Interviewer: The target is coenzyme PQQ synthesis protein D (PqqD) from Terriglobus: MLKNMAIEIRGDSVIRRAEGWLSAWVGEELVMMSADTGTCISLSPTGGRTWELLETPRQLDSLVDELVHEYGATDDEVRTDVLTFLERLQKEGGITVGESTAA

The starting nanobody, numbered sequentially, is: QVQLQESGGGLVQPGGSLRLSCAASGLESGDKTMSWYRQAPGKERELVATTTSSDGTTQYADSVKGRFTISRDNAKNTVSLQMNSLKPEDTAVYYCNLIHFLPGISVEYWGQGTQVTVSS

Folding the sequences together gives this model.
């Protein structure tokens, strides 16, 4: 599908955790492990917090707004970091990205 | 995405040699560490040898120094472990491991393992 071949995460994109991943904090990093493949992902504290917030599906803008509030950083700084985490997680099958048309 | 496939395991007599190979597919550019681990029955998985893509540095567990040599073939995306002077205590399942380092995130991949048995 064209959207899958060029999927871009936008502000109104809905982000969901994929099934089959276990996670736990190990020191200051969140470690995720795929039950299916054994792949392990280690996330920085900010990435780990992003994963925690995805316990419920969220739009990218909502994730960024929450993290901006929690860390007192600028929107641009947070958005860049969050997109880096999400794009990699999507590639590894850790999240799914949907679209919102009703925005 | 990244898949690791080991080969070259088998049964060998003490003092013999084997060469393990790990073919990696789906690799991206960037800093990677490739390693061999092993796990003997009833024991924890342990690091055997490691090599880095950035400077080619190699490190070995003390128990294998001088007998094992890790090498990589970047053109074939393959890492190999030459195992000489094998001992019964080298008997284990050997796993290929790759860690890809990215800003704020690292991803670790494992192969399915290949059995090495050293017995008379």
């Amino acid at each position: 599908m064209l959207k899958n071949m060029a999927i871009e995460i936008r502000g109104d994109s809905v982000i969901r955790r994929a099934e089959g991943w276990l996670s736990a904090w190990v020191g200051e990093e969140l470690v995720m492990m795929s039950a299916d493949t054994g792949t392990c992902i280690s996330l920085s504290p900010t990435g780990g917090r992003t994963w925690e917030l995805l316990e419920t599906p969220r739009q990218l803008d909502s994730l960024v707004d929450e993290l901006v509030h929690e860390y007192g950083a600028t929107d641009d700084e947070v958005r860049t970091d969050v997109l880096t985490f999400l794009e990699r997680l999507q590639k590894e099958g850790g999240i799914t990205v949907g679209e919102s048309t009703a925005a | 995405q990244v898949q690791l496939q080991e080969s070259g395991g088998g049964l060998v007599q003490p003092g013999g040699s084997l060469r393990l190979s790990c073919a990696a597919s789906g690799l991206e550019s960037g800093d990677k560490t490739m390693s061999w681990y092993r796990q003997a029955p009833g024991k924890e998985r342990e690091l055997v040898a490691t090599t880095t893509s950035s400077d080619g540095t190699t490190q070995y567990a003390d128990s294998v120094k001088g007998r094992f040599t890790i090498s990589r073939d970047n053109a074939k995306n393959t890492v190999s472990l030459q195992m000489n002077s094998l001992k019964p205590e080298d008997t284990a399942v050997y796993y290929c491991n790759l860690i890809h380092f990215l800003p704020g995130i690292s991803v670790e991949y494992w192969g399915q393992g290949t059995q090495v048995t050293v017995s008379s």

All structures and shifts in binding here are computed predictions, untested by measurement.

What does T33->I/V107->I do in the binder?

Designer: Predicted binding is weaker. Position 33 has no steady contact either way. In CDR3, I107 keeps valine's packing on target I41 and E92 and adds R88, which binder I105 loses. The larger side chain may compete with its neighbor, though neither substitution is isolated. The starting design remains the template.

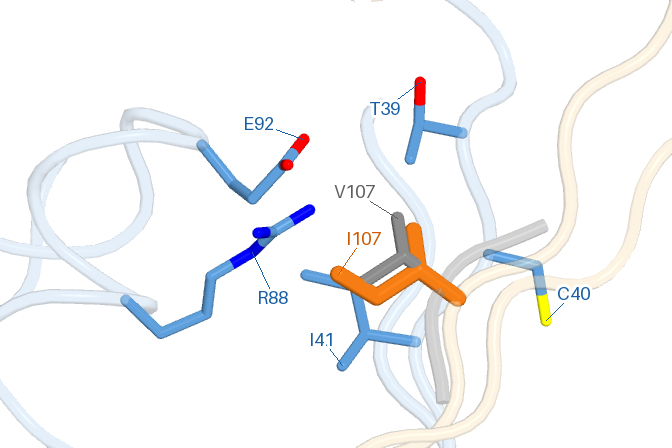
V107->I, old side chain gray and new orange, with target I41, R88 and E92 in blue. Each close-up shows one of several predicted models, with close polar atoms joined by dashes; the text goes by what most predictions agree on, which may be fewer bonds.

Interviewer: What about H100->E/G104->T?

Designer: It weakens predicted binding. In the template, H100 hydrogen-bonds to target R88, and G104 pairs backbone to backbone with target S44. The variant has no reliable pose, so the fate of those bonds is unknown.

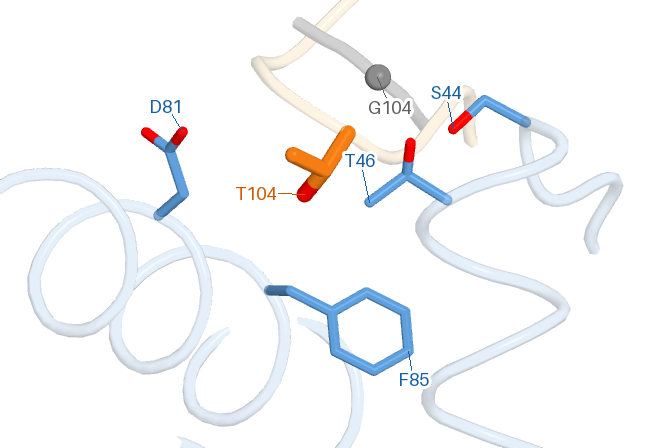
G104->T near target S44 and T46.

Interviewer: And E28->D/G104->D/I105->T/E108->H?

Designer: Predicted binding is much weaker, and the placement uncertain. E28, in CDR1, normally forms salt bridges with target R88 and K91, while I105 rests against target I41, L43 and R88. Shortening the acid and making 105 polar could both cost.

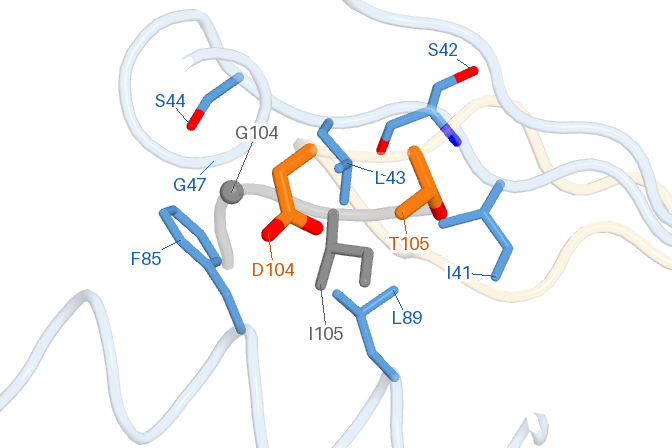
I105->T/G104->D overlaid on the template's pose, near target I41, L43 and S44.

Interviewer: How does G104->P/I105->R fare?

Designer: Much weaker binding is predicted, with no dependable pose. Proline restricts the backbone that pairs with target S44, and arginine would bring positive charge toward target L43 and R88. Either might be responsible.

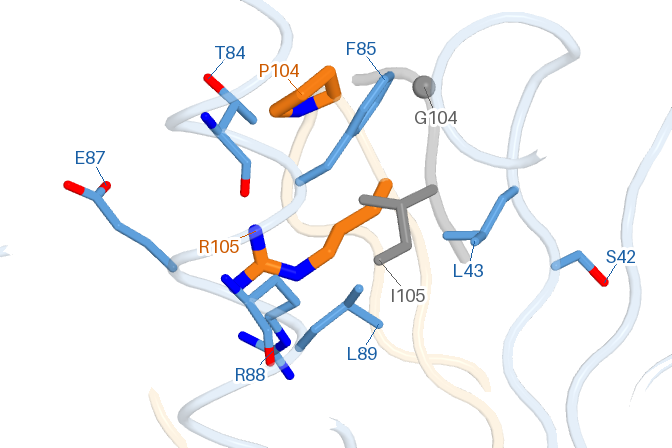
I105->R/G104->P overlaid on the template's pose, near target L43, F85 and R88.

Interviewer: And P103->Y/G104->D/I105->P/S106->R?

Designer: Predicted binding is again far weaker. P103 has no steady contact, but G104 and S106 bond to the backbone of target S44 and S42. A proline between them might distort that pairing, although the modelled complex is too uncertain to tell.

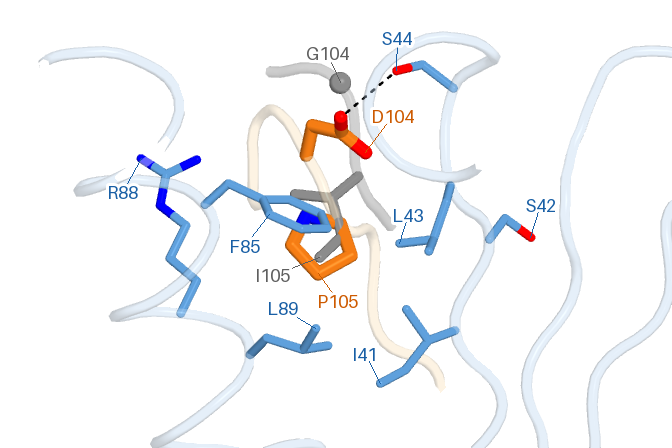
I105->P/G104->D beside target S42, L43 and S44.

Interviewer: What happens with L102->E/S106->T?

Designer: Predicted binding is stronger, and this becomes the template. Where leucine packed against R88 on the target's helix, glutamate forms a salt bridge, a plausible source of the gain. T106 keeps the backbone bond to target S42, and its branched side chain may favor a strand shape. Binder I105 loses contact with target I41.

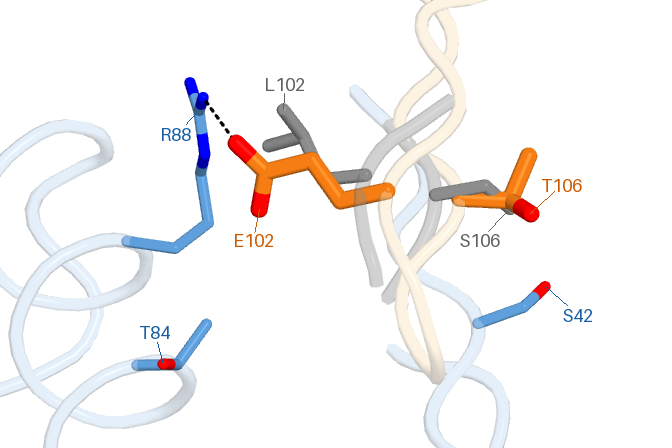
S106->T/L102->E with target S42, T84 and R88.

Interviewer: What about I105->S/V107->F?

Designer: That makes predicted binding much weaker. Isoleucine lies against target L43, T84, F85 and R88, whereas serine only grazes S42 and L43. F107 reaches the same partners as valine, so lost hydrophobic packing at 105 seems the likelier cause.

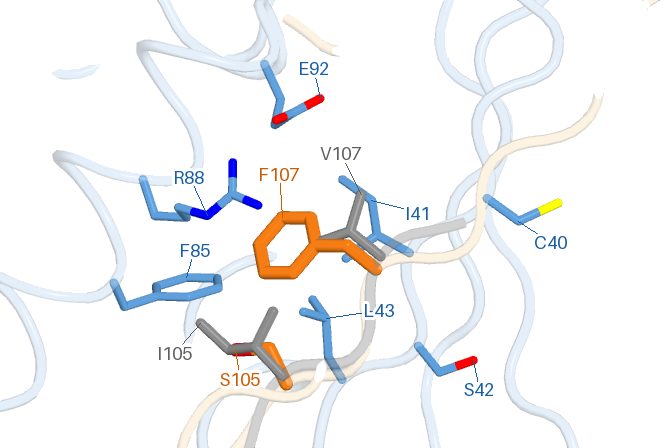
V107->F/I105->S among target I41, L43, F85 and R88.

Interviewer: And G104->A/T106->H?

Designer: Binding is predicted to be far weaker. Both positions pair with the target's strand in the template, but without a trustworthy pose, contacts cannot explain the drop.

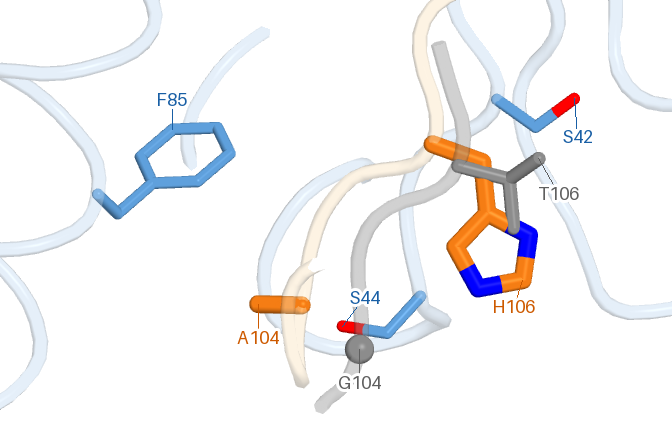
G104->A/T106->H beside target S42 and S44.

Interviewer: How about T106->R/V107->L?

Designer: Predicted binding is weaker. R106 retains the backbone bond to target S42 and adds packing and another hydrogen bond there, while L107 keeps valine's partners. These contacts leave the loss unexplained.

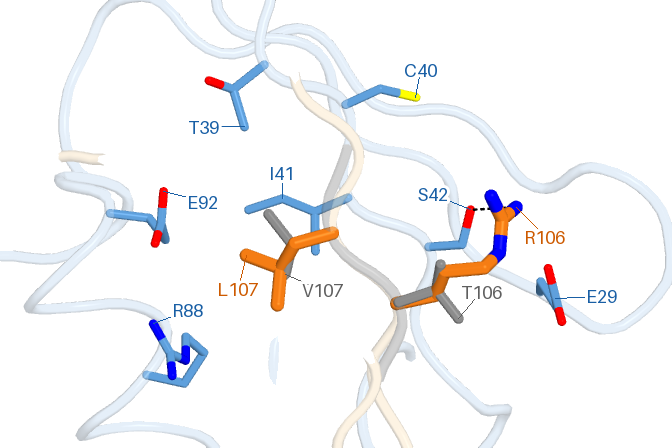
V107->L/T106->R near target I41, S42 and E92.

Interviewer: What does E102->K/Y109->V do?

Designer: It gives much weaker predicted binding and no settled pose. Lysine puts a like charge where glutamate paired with target R88. Valine lacks the tyrosine ring that packs on target T39 and E92, and its side chain cannot hydrogen-bond to E92. Both changes may hurt.

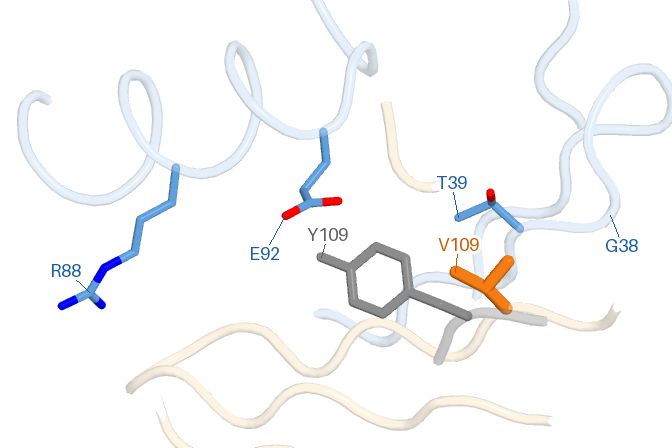
Y109->V near target T39 and E92.

Interviewer: And H100->T/E102->P/T106->G/Y109->I?

Designer: Predicted binding is far weaker, and the binder cannot be placed reliably. Two partners of target R88 are replaced, along with the tyrosine at target E92, and glycine may loosen the strand. The effects cannot be separated.

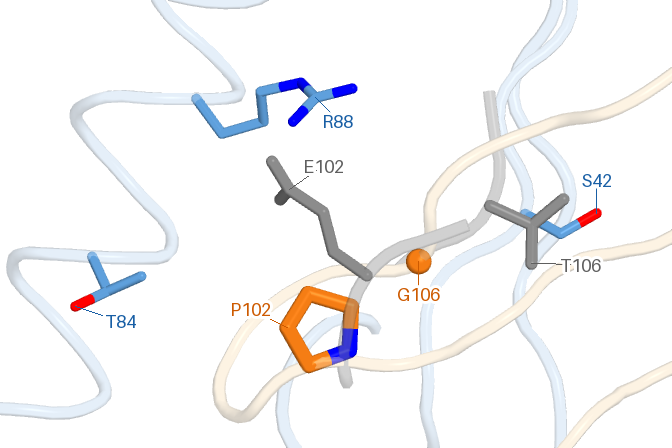
E102->P/T106->G with target S42 and R88.

Interviewer: What about G104->D/T106->V?

Designer: Weaker binding is predicted. Both backbone bonds survive, and D104 adds packing and a hydrogen bond with target S44. Elsewhere, I105 trades target F85 for I41, and target R88 gains packing from binder E102 but loses it from V107. That rearrangement may offset the additions.

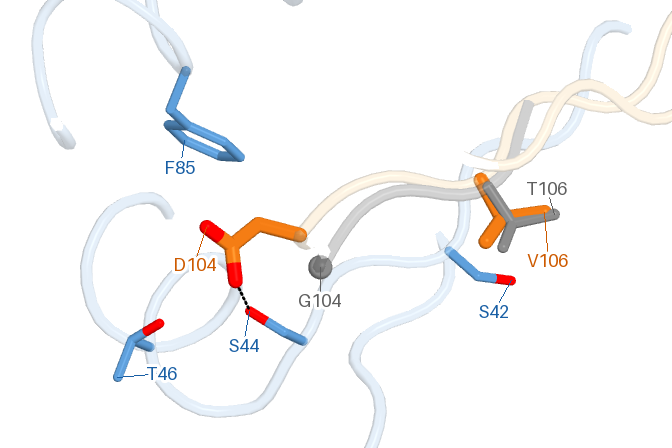
G104->D/T106->V beside target S42, S44 and F85.

Interviewer: How does T52->D/E108->M fare?

Designer: It strengthens predicted binding, and both substitutions enter the template. Position 52, in CDR2, has no steady contact before or after, and M108 makes the same backbone bond to target C40 as glutamate. The contacts don't account for the gain.

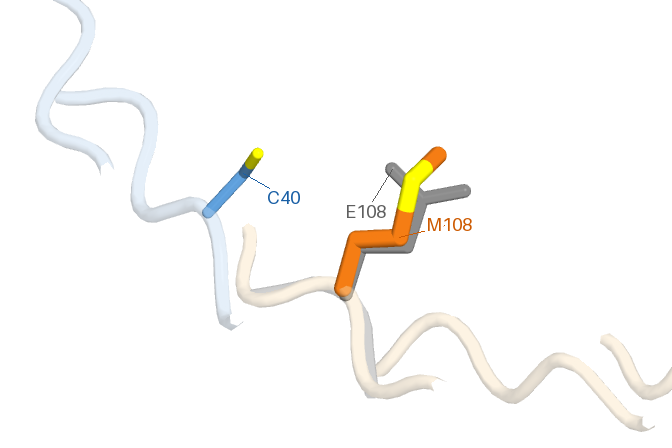
E108->M beside target C40.

Interviewer: And T106->Q/Y109->H?

Designer: Predicted binding is much weaker. Q106 keeps its backbone bond to target S42. H109 hydrogen-bonds to target T39 and E92 but packs only on T39, suggesting that tyrosine's larger ring matters against E92. Packing also shifts at binder positions 28, 100 and 105, which clouds that reading.

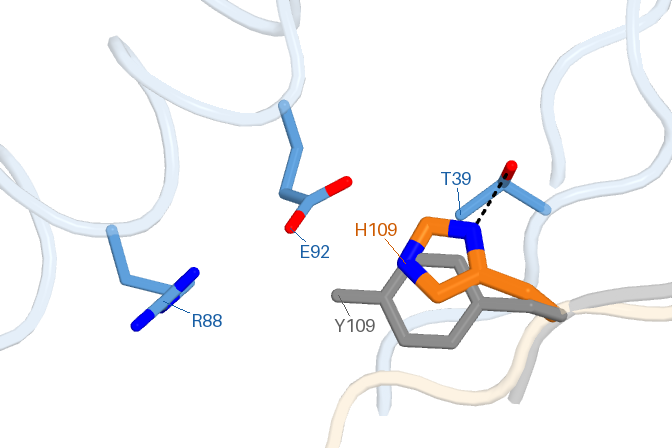
Y109->H with target T39, R88 and E92.

Interviewer: What happens with G104->K/M108->W?

Designer: Far weaker binding is predicted. The backbone bonds persist, K104 adds packing on target S44 and a salt bridge to D81, and W108 lies against target C40 and S42. Binder I105 swaps target T84 for I41. Nothing here clearly explains so large a loss.

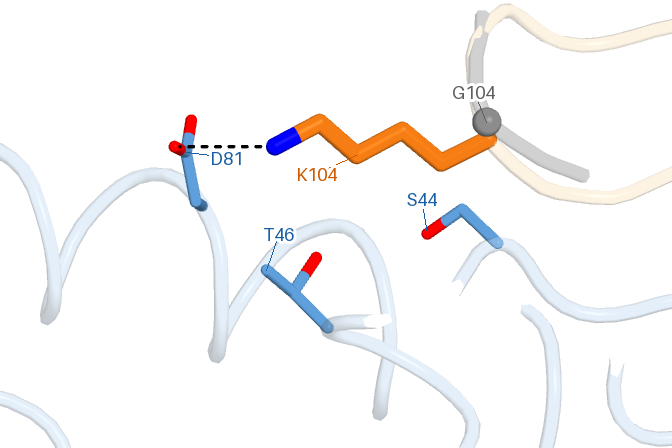
G104->K near target S44, T46 and D81.

Interviewer: And D31->Y/K32->V/E102->S/I105->F?

Designer: Predicted binding is stronger, making this the template. F105 keeps target L43, F85 and R88, gives up T84, and adds I41, L89, E92 and a backbone hydrogen bond to R88. Its ring plausibly fills the space between strand and helix better, though it isn't tested alone.

S102 hydrogen-bonds to target R88 in place of the salt bridge, and binder E28, H100 and V107 lose their contacts with that arginine. Positions 31 and 32, in CDR1, make no steady contact either way.

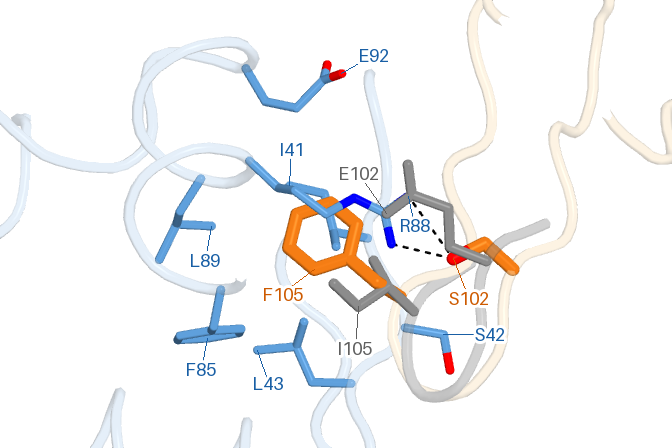
I105->F/E102->S among target I41, L43, F85, R88 and L89.

Interviewer: What about S102->E/G104->E/V107->T/M108->Y?

Designer: Predicted binding becomes much weaker. E102 regains the salt bridge to target R88, E104 adds hydrogen bonds to target S44 and T46, and Y108 packs on target C40. However, T107 only brushes target I41 and E92, where valine packed, and F105 loses target E92. The new polar contacts may not repay that lost packing.

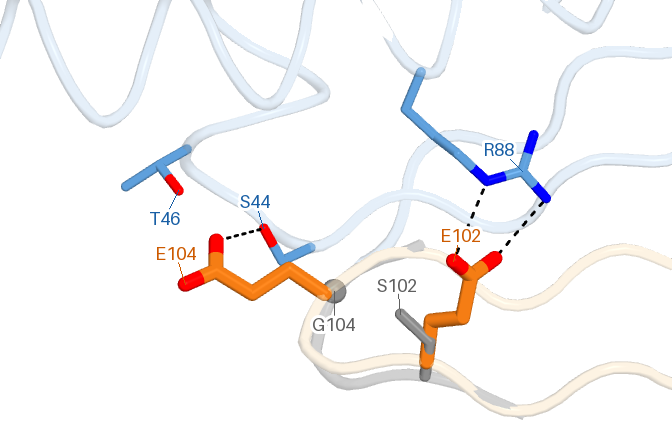
G104->E/S102->E with target S44, T46 and R88.

Interviewer: And G104->T/F105->S/T106->R/V107->T?

Designer: Binding is predicted to be far weaker, with no credible pose. Small polar side chains replace F105 and V107, probably stripping away the hydrophobic contact around target I41.

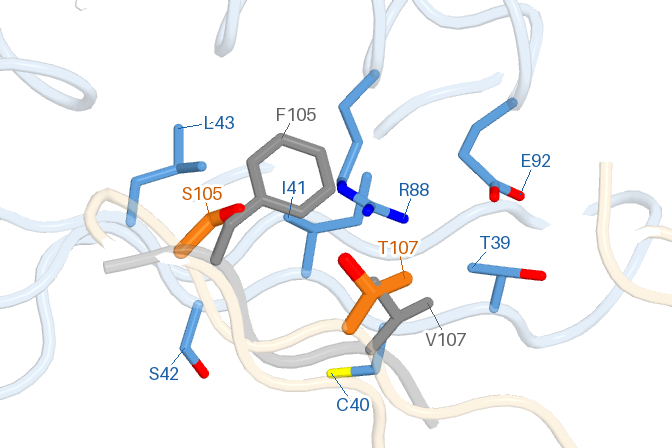
F105->S/V107->T near target I41, L43 and E92.

Interviewer: How about S102->N/G104->L/F105->L/T106->G?

Designer: Predicted binding is much weaker, and the pose unresolved. Leucine may fill less of the space around target L43 and F85 than phenylalanine, while the flanking substitutions could disturb backbone pairing with target S44 and S42.

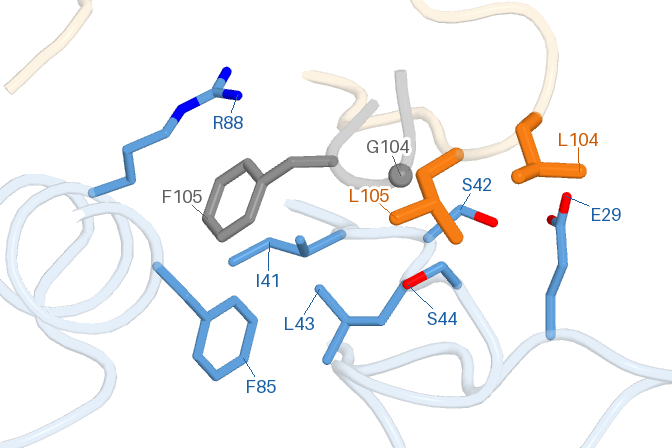
F105->L/G104->L overlaid on the template's pose, near target L43, S44 and F85.

Interviewer: Which design is best overall?

Designer: The one carrying D31->Y/K32->V/T52->D/L102->S/I105->F/S106->T/E108->M, which has a confidently modelled interface and much stronger predicted binding than the start: QVQLQESGGGLVQPGGSLRLSCAASGLESGYVTMSWYRQAPGKERELVATTDSSDGTTQYADSVKGRFTISRDNAKNTVSLQMNSLKPEDTAVYYCNLIHFSPGFTVMYWGQGTQVTVSS

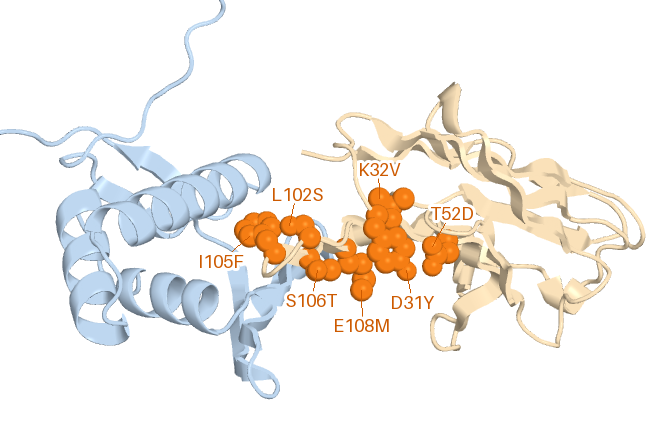
The final complex, target pale blue and binder pale orange, with side chains changed from the start as orange spheres.

Interviewer: So what does this target want from a binder?

Designer: The predictions favor a CDR3 whose backbone at 104, 106 and 108 pairs with target S44, S42 and C40. Glycine, threonine and methionine serve there in the best design. Every variant replacing G104 has weaker predicted binding, though always alongside other substitutions.

They also favor a large hydrophobic residue such as phenylalanine at 105, between the target's strand and helix, a compact valine at 107 against target I41 and E92, and tyrosine at 109 against target T39 and E92. Around these, serine or glutamate at 102 engages target R88, and E28 pairs with target K91.

They disfavor polar residues at 105 or 107, smaller ones at 109, positive charge at 102, and new prolines in CDR3. Bulky additions along the paired backbone deserve caution too, since they can gain contacts while predicted binding weakens.